Designing a minibinder against an archaeal eRF1 domain

The site on this target, an eRF1 domain-containing protein from a Hadesarchaea archaeon, posed a problem of mixed chemistry. Hydrophobic side chains on its strands and helices lay among glutamates and beside a glycine-rich loop. Covering such a surface means displacing water from oily groups, which is favorable, and from polar groups, which carries a cost.

The target sequence was: MEELVAGRGLATYGEREIRHSLELGAVELLLISEGIRKNRVTAKCQACGHELRETIEDVEKFKKQLPARECPSCGETRLSLVESKDVVQELLELADQFGAGAEFISTETEEGKQLLLAFKGLAALLRFRPAA

The starting minibinder, 93 residues long, was: NRRERRVERIARRAERAGYRINRRAARAGRPGEFSPRDVRELLRFARELLRFAPPREARRLFATLEELGRTNTMLFRVIFGFVIRRVRRAARQ

In silico complex, binder last:
Amino acid sequence: MEELVAGRGLATYGEREIRHSLELGAVELLLISEGIRKNRVTAKCQACGHELRETIEDVEKFKKQLPARECPSCGETRLSLVESKDVVQELLELADQFGAGAEFISTETEEGKQLLLAFKGLAALLRFRPAA
Amino acid sequence: NRRERRVERIARRAERAGYRINRRAARAGRPGEFSPRDVRELLRFARELLRFAPPREARRLFATLEELGRTNTMLFRVIFGFVIRRVRRAARQ
């Protein structure tokens, strides 16, 4: 299995994979599009206590839609916003904590447009690649 | 200075090659898909540019581009553009 590790190609993408790689200390440089808008929101049902977490671009639009939205656990329309966090800020904090650098890439460039449109604004250069 | 001018000349050529290759793929209805020949051309530019980067970084970036050229040409484009910018920045130092 060790011979099957793709150790020569050290780049990845995807928020979940990047977060995992950051926490393992595998990220050397986080690449972030300047055009990225990602917010992790948590809503809580006031009737049953169920928590709903989503990643969205527009927190105010999400808040406007909450009064009509049914709780997936109990069906009541009692969801309220309890937390909103900038995903980029979260990743920058992880990068600082685990020793990764970060670089922002302008959307005025073709590579910056591609990063935003095809990779949702996030990629990383790795120090090492976990086993496939 | 002379180093900066040389790097800028190579970077402009690399950008023009990337633009031409992207336009060709789009005209053929395959945006973001690079032929092996196109990947080899862009890798030649990357090799030239990375001579101006620290050797350890250069080796890792080039190896990453080689693999992406075979496996994910859309991410290859992103990293290729980053290499151009990285080398331009290094040349000013």
């Amino acid at each position: 299995m060790e011979e099957l590790v793709a150790g020569r190609g050290l780049a990845t993408y995807g928020e979940r994979e990047i977060r995992h790689s950051l926490e393992l200390g595998a990220v050397e440089l986080l690449l972030i599009s300047e055009g990225i808008r990602k917010n992790r929101v948590t809503a809580k049902c006031q009737a049953c206590g169920h928590e709903l977490r989503e990643t969205i671009e527009d927190v105010e639009k999400f808040k406007k839609q909450l009064p009509a939205r049914e709780c997936p656990s109990c069906g009541e329309t009692r969801l309220s916003l309890v937390e909103s966090k900038d995903v980029v800020q979260e990743l920058l904090e992880l990068a600082d904590q685990f020793g990764a650098g970060a670089e922002f890439i302008s959307t005025e460039t073709e590579e910056g447009k591609q990063l935003l449109l095809a990779f949702k604004g996030l990629a990383a250069l790795l120090r090492f690649r976990p086993a496939a | 200075n002379r180093r900066e001018r040389r790097v800028e000349r190579i970077a402009r050529r690399a950008e023009r090659a990337g633009y031409r290759i992207n336009r060709r793929a789009a005209r053929a209805g395959r945006p973001g898909e690079f032929s092996p020949r196109d990947v080899r051309e862009l890798l030649r530019f990357a090799r030239e540019l990375l001579r101006f980067a620290p050797p350890r970084e250069a080796r890792r970036l080039f190896a990453t581009l080689e693999e992406l050229g075979r496996t994910n040409t859309m991410l290859f484009r992103v990293i290729f553009g980053f290499v151009i910018r990285r080398v331009r920045r290094a040349a000013r130092q």

All structures and outcomes described here were computed predictions, untested by experiment.

At the start, binder helix 4 laid Met74, Leu75 and Val78 against target Phe119, and Phe82 against target Leu29, Leu31 and Leu125. Its Arg77 paired with target Glu110, and its Arg85 and Arg89 with target Glu103. Binder helix 3 followed the target loop at Gly9 and Leu10. Each mutant was made from, and compared with, the current lead, meaning the best design up to that point.

The first mutant combined Glu66Arg in helix 3 with Val78Met in helix 4, and predicted affinity stayed about level. Neither side chain at position 66 held a lasting contact. Methionine kept valine's contacts with target Gln114, Leu115 and Phe119 and also reached Glu111. Binder Arg86 gained a salt bridge while Leu61 and Met74 lost their packing, so gains and losses may have canceled. Neither mutation was kept.

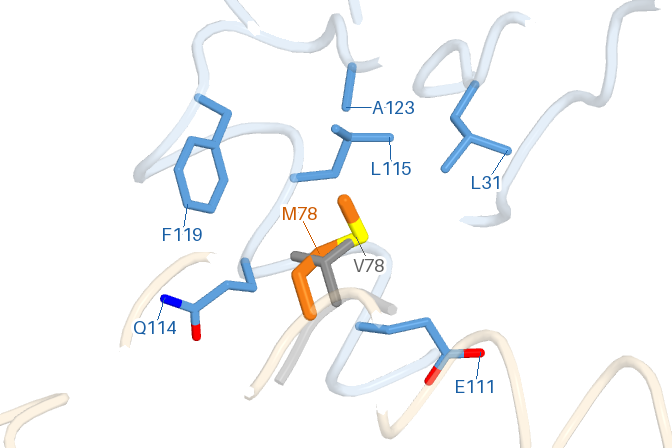
Val78Met is shown near target Glu111, Gln114, Leu115 and Phe119, with the old side chain gray, the new one orange and target residues blue. Each close-up shows one of several predicted models, with close polar atoms joined by dashes; the text counts only contacts that most of the models share.

Leu75Val, in helix 4, came out far behind in the prediction. Leucine had rested on target Phe119, and with valine the binder could not be placed reliably. Valine is shorter and branches next to the backbone, so it probably could not reach far enough to anchor the helix.

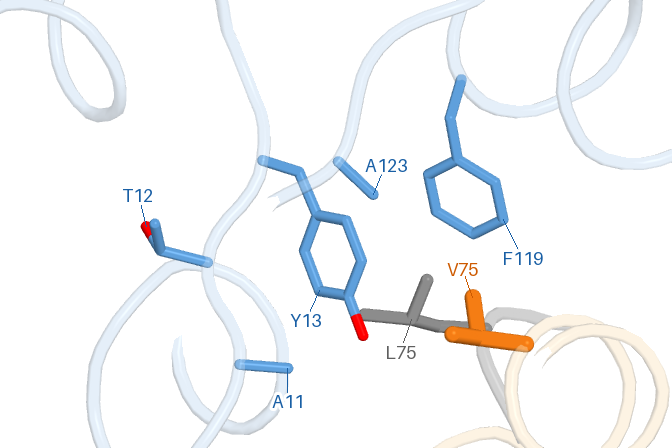
Leu75Val is shown with target Tyr13, Phe119 and Ala123.

Ala63Ser, in helix 3, made little difference to the calculation and was not adopted. Alanine had only grazed target Arg8 and Gly9, and serine found no regular partner, although binder Glu67 now leaned on target Arg8. The added hydroxyl apparently had little to do.

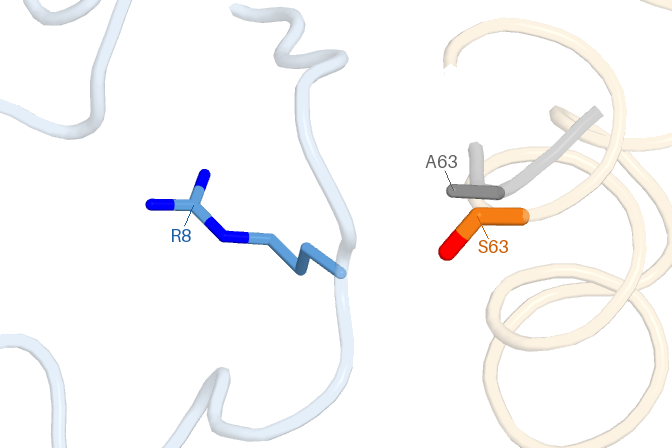
Ala63Ser is shown beside target Arg8.

Glu66Gln also left predicted affinity essentially unchanged, and the starting design remained the current lead. Like glutamate and arginine, glutamine at this helix 3 position stayed free of persistent target contacts, which suggested that charge mattered little here. Binder Glu67 lost its hydrogen bond to the backbone of target Gly9 at no evident cost.

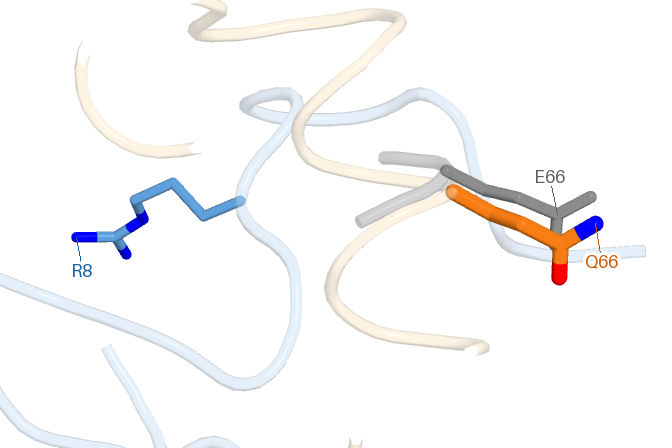
Glu66Gln is shown with target Arg8.

Met74Ala and Leu75Phe, made together in helix 4, came out ahead in the prediction, and this mutant became the current lead. Alanine still touched target Phe119, as methionine had. Phenylalanine kept leucine's contact with Phe119 and extended to Ala11, Thr12, Tyr13 and Ala123 on the target's strands, while binder Glu67 settled against target Arg8. A broad ring filling the space between helix and strands was a plausible cause, though neither mutation was tested alone.

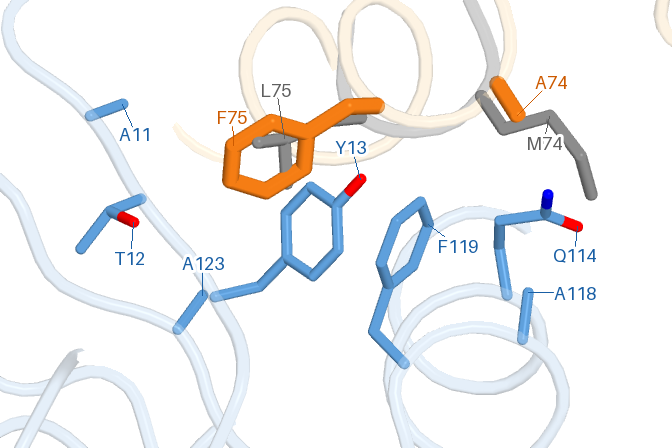
Leu75Phe and Met74Ala are shown with target Ala11, Thr12, Tyr13, Phe119 and Ala123.

Thr64Glu, in helix 3, was expected to hurt binding. Threonine had touched target Gly9 and hydrogen-bonded to the Leu10 backbone. Glutamate did the same and added packing on target Leu10 and Ala11 and a bond to the Ala11 backbone. However, binder Leu61 came away from target Leu125, and binder Glu67 from target Gly9. Fitting a longer, charged side chain against the loop may have cost more than the new contacts returned.

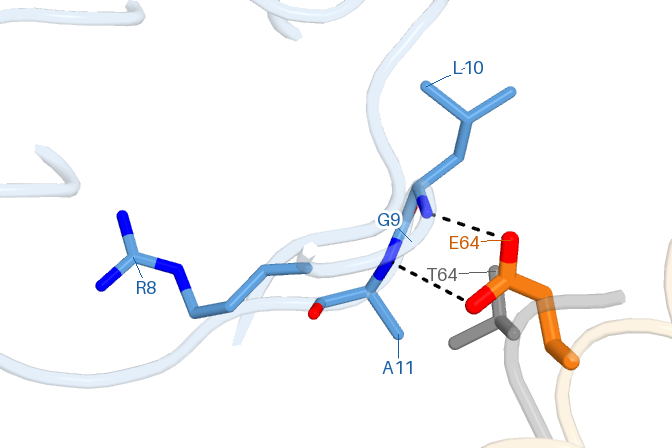
Thr64Glu is shown with target Arg8, Gly9, Leu10 and Ala11.

The helix 4 pair Phe75Tyr and Arg86Tyr was strongly disfavored by the calculation, which found no dependable binding arrangement. Arg86 had lacked a stable partner, whereas Phe75 had been nestled among target Ala11, Tyr13, Phe119 and Ala123. Burying a hydroxyl there could have been costly, but the change at position 86 could not be ruled out.

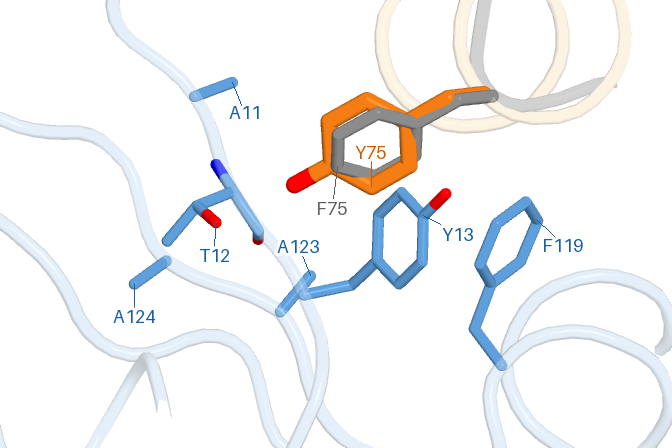
Phe75Tyr, laid onto the earlier design's pose, is shown with target Tyr13, Phe119 and Ala123.

With Thr64Asn in helix 3 and Phe75Ile in helix 4, predicted affinity decreased sharply. Threonine had held the target loop and phenylalanine the space beside target Phe119, but the mutant's position was too uncertain for new contacts to be read. Isoleucine branches near the backbone like valine and may have shared its difficulty, although asparagine could also have contributed.

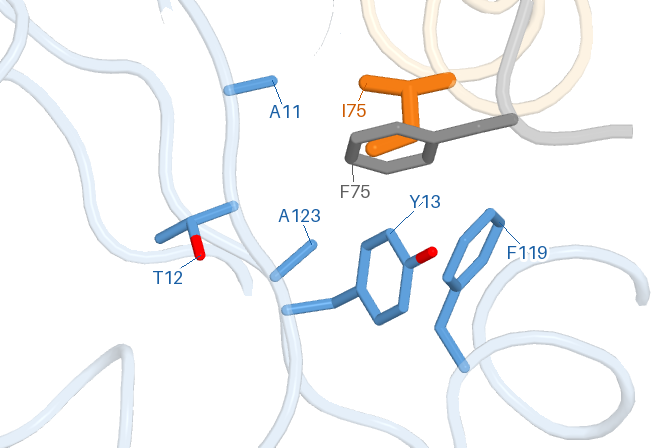
Phe75Ile is shown with target Ala11, Tyr13, Phe119 and Ala123.

Gly81Phe, in helix 4, increased predicted affinity and was carried into the current lead. Glycine had scarcely reached target Glu111, whereas the ring lay against both Glu110 and Glu111, and Tyr19 in binder helix 1 also came to rest on target Glu110. Glutamate has a hydrocarbon stem below its charged tip, which probably gave the ring a surface to cover. Replacing a flexible glycine may also have steadied the helix.

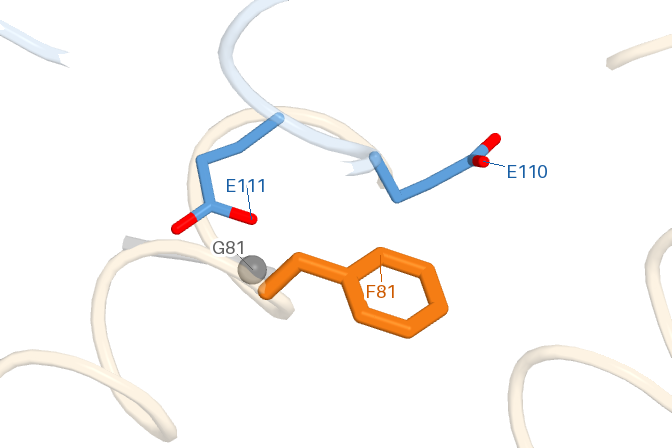
Gly81Phe is shown with target Glu110 and Glu111.

A mutant carrying Phe75Leu and Phe81Met fell far behind the current lead in the prediction. Leucine retained target Tyr13 and Phe119 but gave up Ala11, Thr12 and Ala123, and methionine retained target Glu111 but gave up Glu110. Other contacts shifted both ways, with binder Ile79, for example, gaining target Leu125 and binder Val78 losing target Phe119. The aliphatic replacements seemed to cover less surface than the rings, though their effects could not be separated.

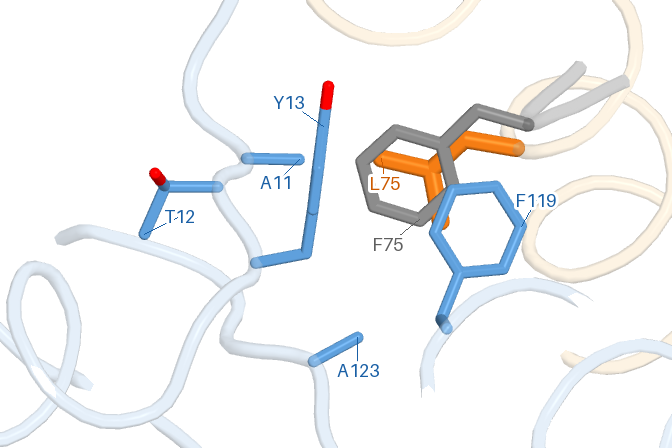
Phe75Leu is shown with target Ala11, Thr12, Tyr13, Phe119 and Ala123.

Ile79Arg with Arg89His, both in helix 4, was expected to hurt badly, and no convincing complex emerged. Isoleucine had sat at the fringe of target Leu31 and Leu125, and Arg89 had formed a salt bridge with target Glu103. Placing a charge beside leucines, replacing that arginine with a shorter and mostly neutral histidine, or both could explain the loss.

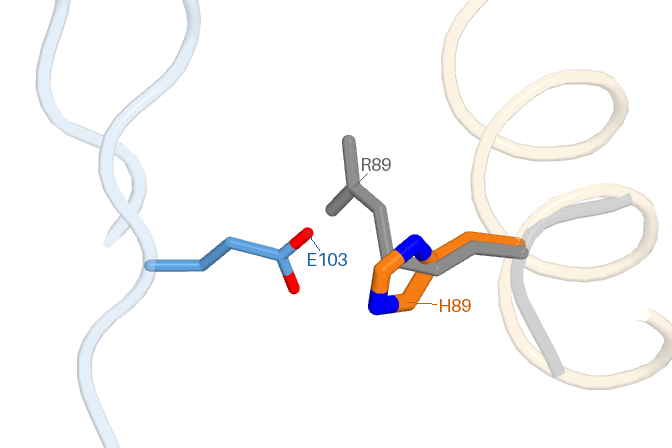
Arg89His, laid onto the earlier design's pose, is shown with target Glu103.

The calculation disfavored Glu67Gln in helix 3. In the current lead this glutamate had no consistent contact, while glutamine touched target Gly9, so the contacts did not explain the result. The negative charge may have offered a longer-range attraction to target Arg8.

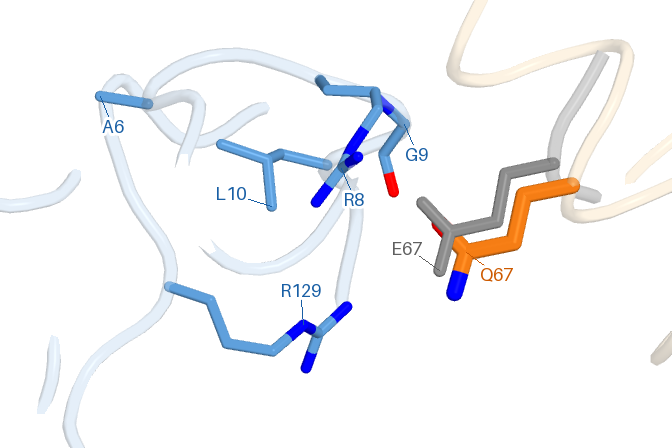
Glu67Gln is shown with target Arg8, Gly9, Leu10 and Arg129.

Phe82Leu, in helix 4, caused a large decrease in predicted affinity. The ring had spanned target Leu29, Leu31 and Glu103, whereas leucine met Leu31 and Leu125, and binder Val78 lost its hold on target Leu115. This single mutation suggested that the target's strands needed a broad, flat side chain and that hydrophobicity alone was insufficient.

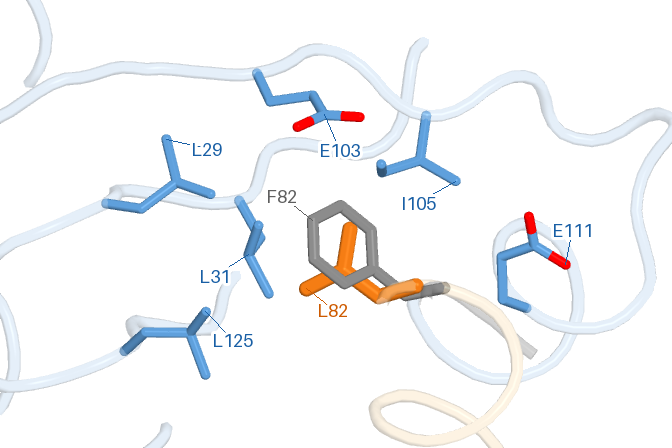
Phe82Leu is shown with target Leu29, Leu31, Glu103 and Leu125.

Leu61Met in helix 3 and Phe81Glu in helix 4 together came out far behind in the prediction. Methionine only brushed target Leu125, where leucine had been seated. Glutamate still touched target Glu111 but brought like charges together, and binder Tyr19 lost target Glu110 while binder Arg77 lost its hydrogen bond to target Gln114. Repulsion was a likely contributor, though it was not isolated from the looser fit at position 61.

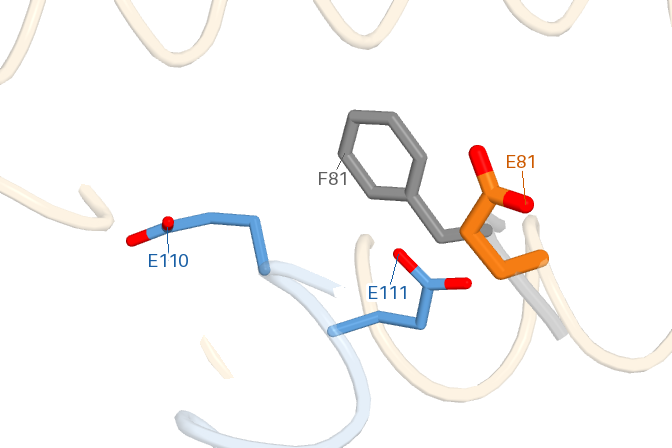
Phe81Glu is shown with target Glu110 and Glu111.

Glu67Arg was heavily disfavored by the calculation. Although the glutamate had lacked a fixed partner, reversing its charge left the binder without a well-defined placement. The trend from glutamate through glutamine to arginine fitted an electrostatic preference near target Arg8, but no direct contact established this.

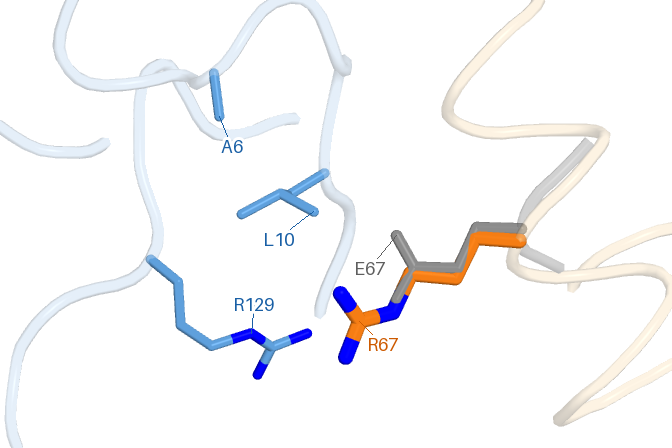
Glu67Arg is shown with target Ala6, Leu10 and Arg129.

Arg77Phe, in helix 4, was expected to help binding, and the mutant became the current lead. Arginine had lain against target Gln114 and hydrogen-bonded to it, whereas phenylalanine covered target Glu110 and Glu111. In binder helix 1, Tyr19 gained a hydrogen bond to target Glu111, and Arg23 gained packing and a salt bridge with target Glu110. These gains apparently outweighed binder Phe81 leaving Glu110 and binder Arg86 losing a salt bridge with target Glu103. The ring may have covered the glutamate stems while helix 1 satisfied their tips.

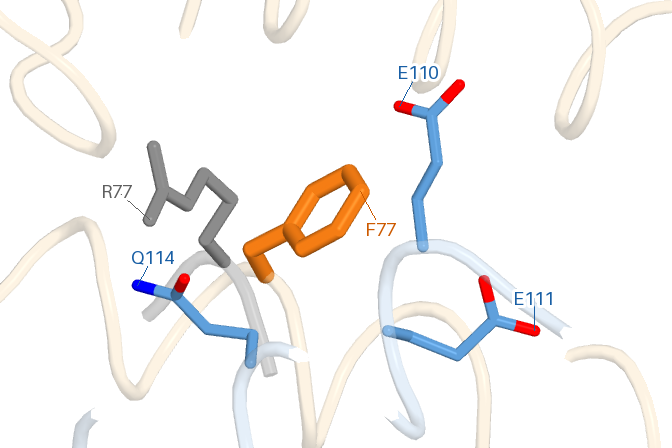
Arg77Phe is shown with target Glu110, Glu111 and Gln114.

That mutant was the best design overall. It carried Met74Ala, Leu75Phe, Arg77Phe and Gly81Phe, and it came out far ahead of the start in the prediction, with a confidently modelled interface. Its sequence was: NRRERRVERIARRAERAGYRINRRAARAGRPGEFSPRDVRELLRFARELLRFAPPREARRLFATLEELGRTNTAFFFVIFFFVIRRVRRAARQ

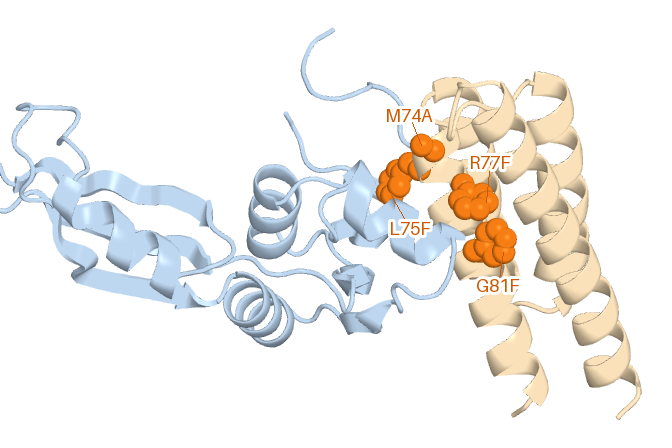
The final complex is shown with the target pale blue, the binder pale orange and the side chains that differ from the start as orange spheres.

Overall, the predictions favored an aromatic face on binder helix 4, with Phe75 between target Tyr13 and Phe119, Phe82 on the leucines of the target's strands, and Phe77 and Phe81 against target Glu110 and Glu111. Binder Ala74 and Val78 completed this face. Around it, binder Arg23, Arg60, Arg85 and Arg89 paired with target Glu110, Glu28, Glu111 and Glu103, respectively, although none of these bridges was tested alone. Beside the target loop, the calculation preferred threonine at binder position 64 and glutamate at 67, and it tolerated the changes tried at 63 and 66. The single mutations argued against valine at 75, leucine at 82, glutamate at 64 and loss of the negative charge at 67. With less certainty, the paired mutations argued against other replacements for Phe75, a charge at 79, an acid at 81 and loss of the arginine at 89.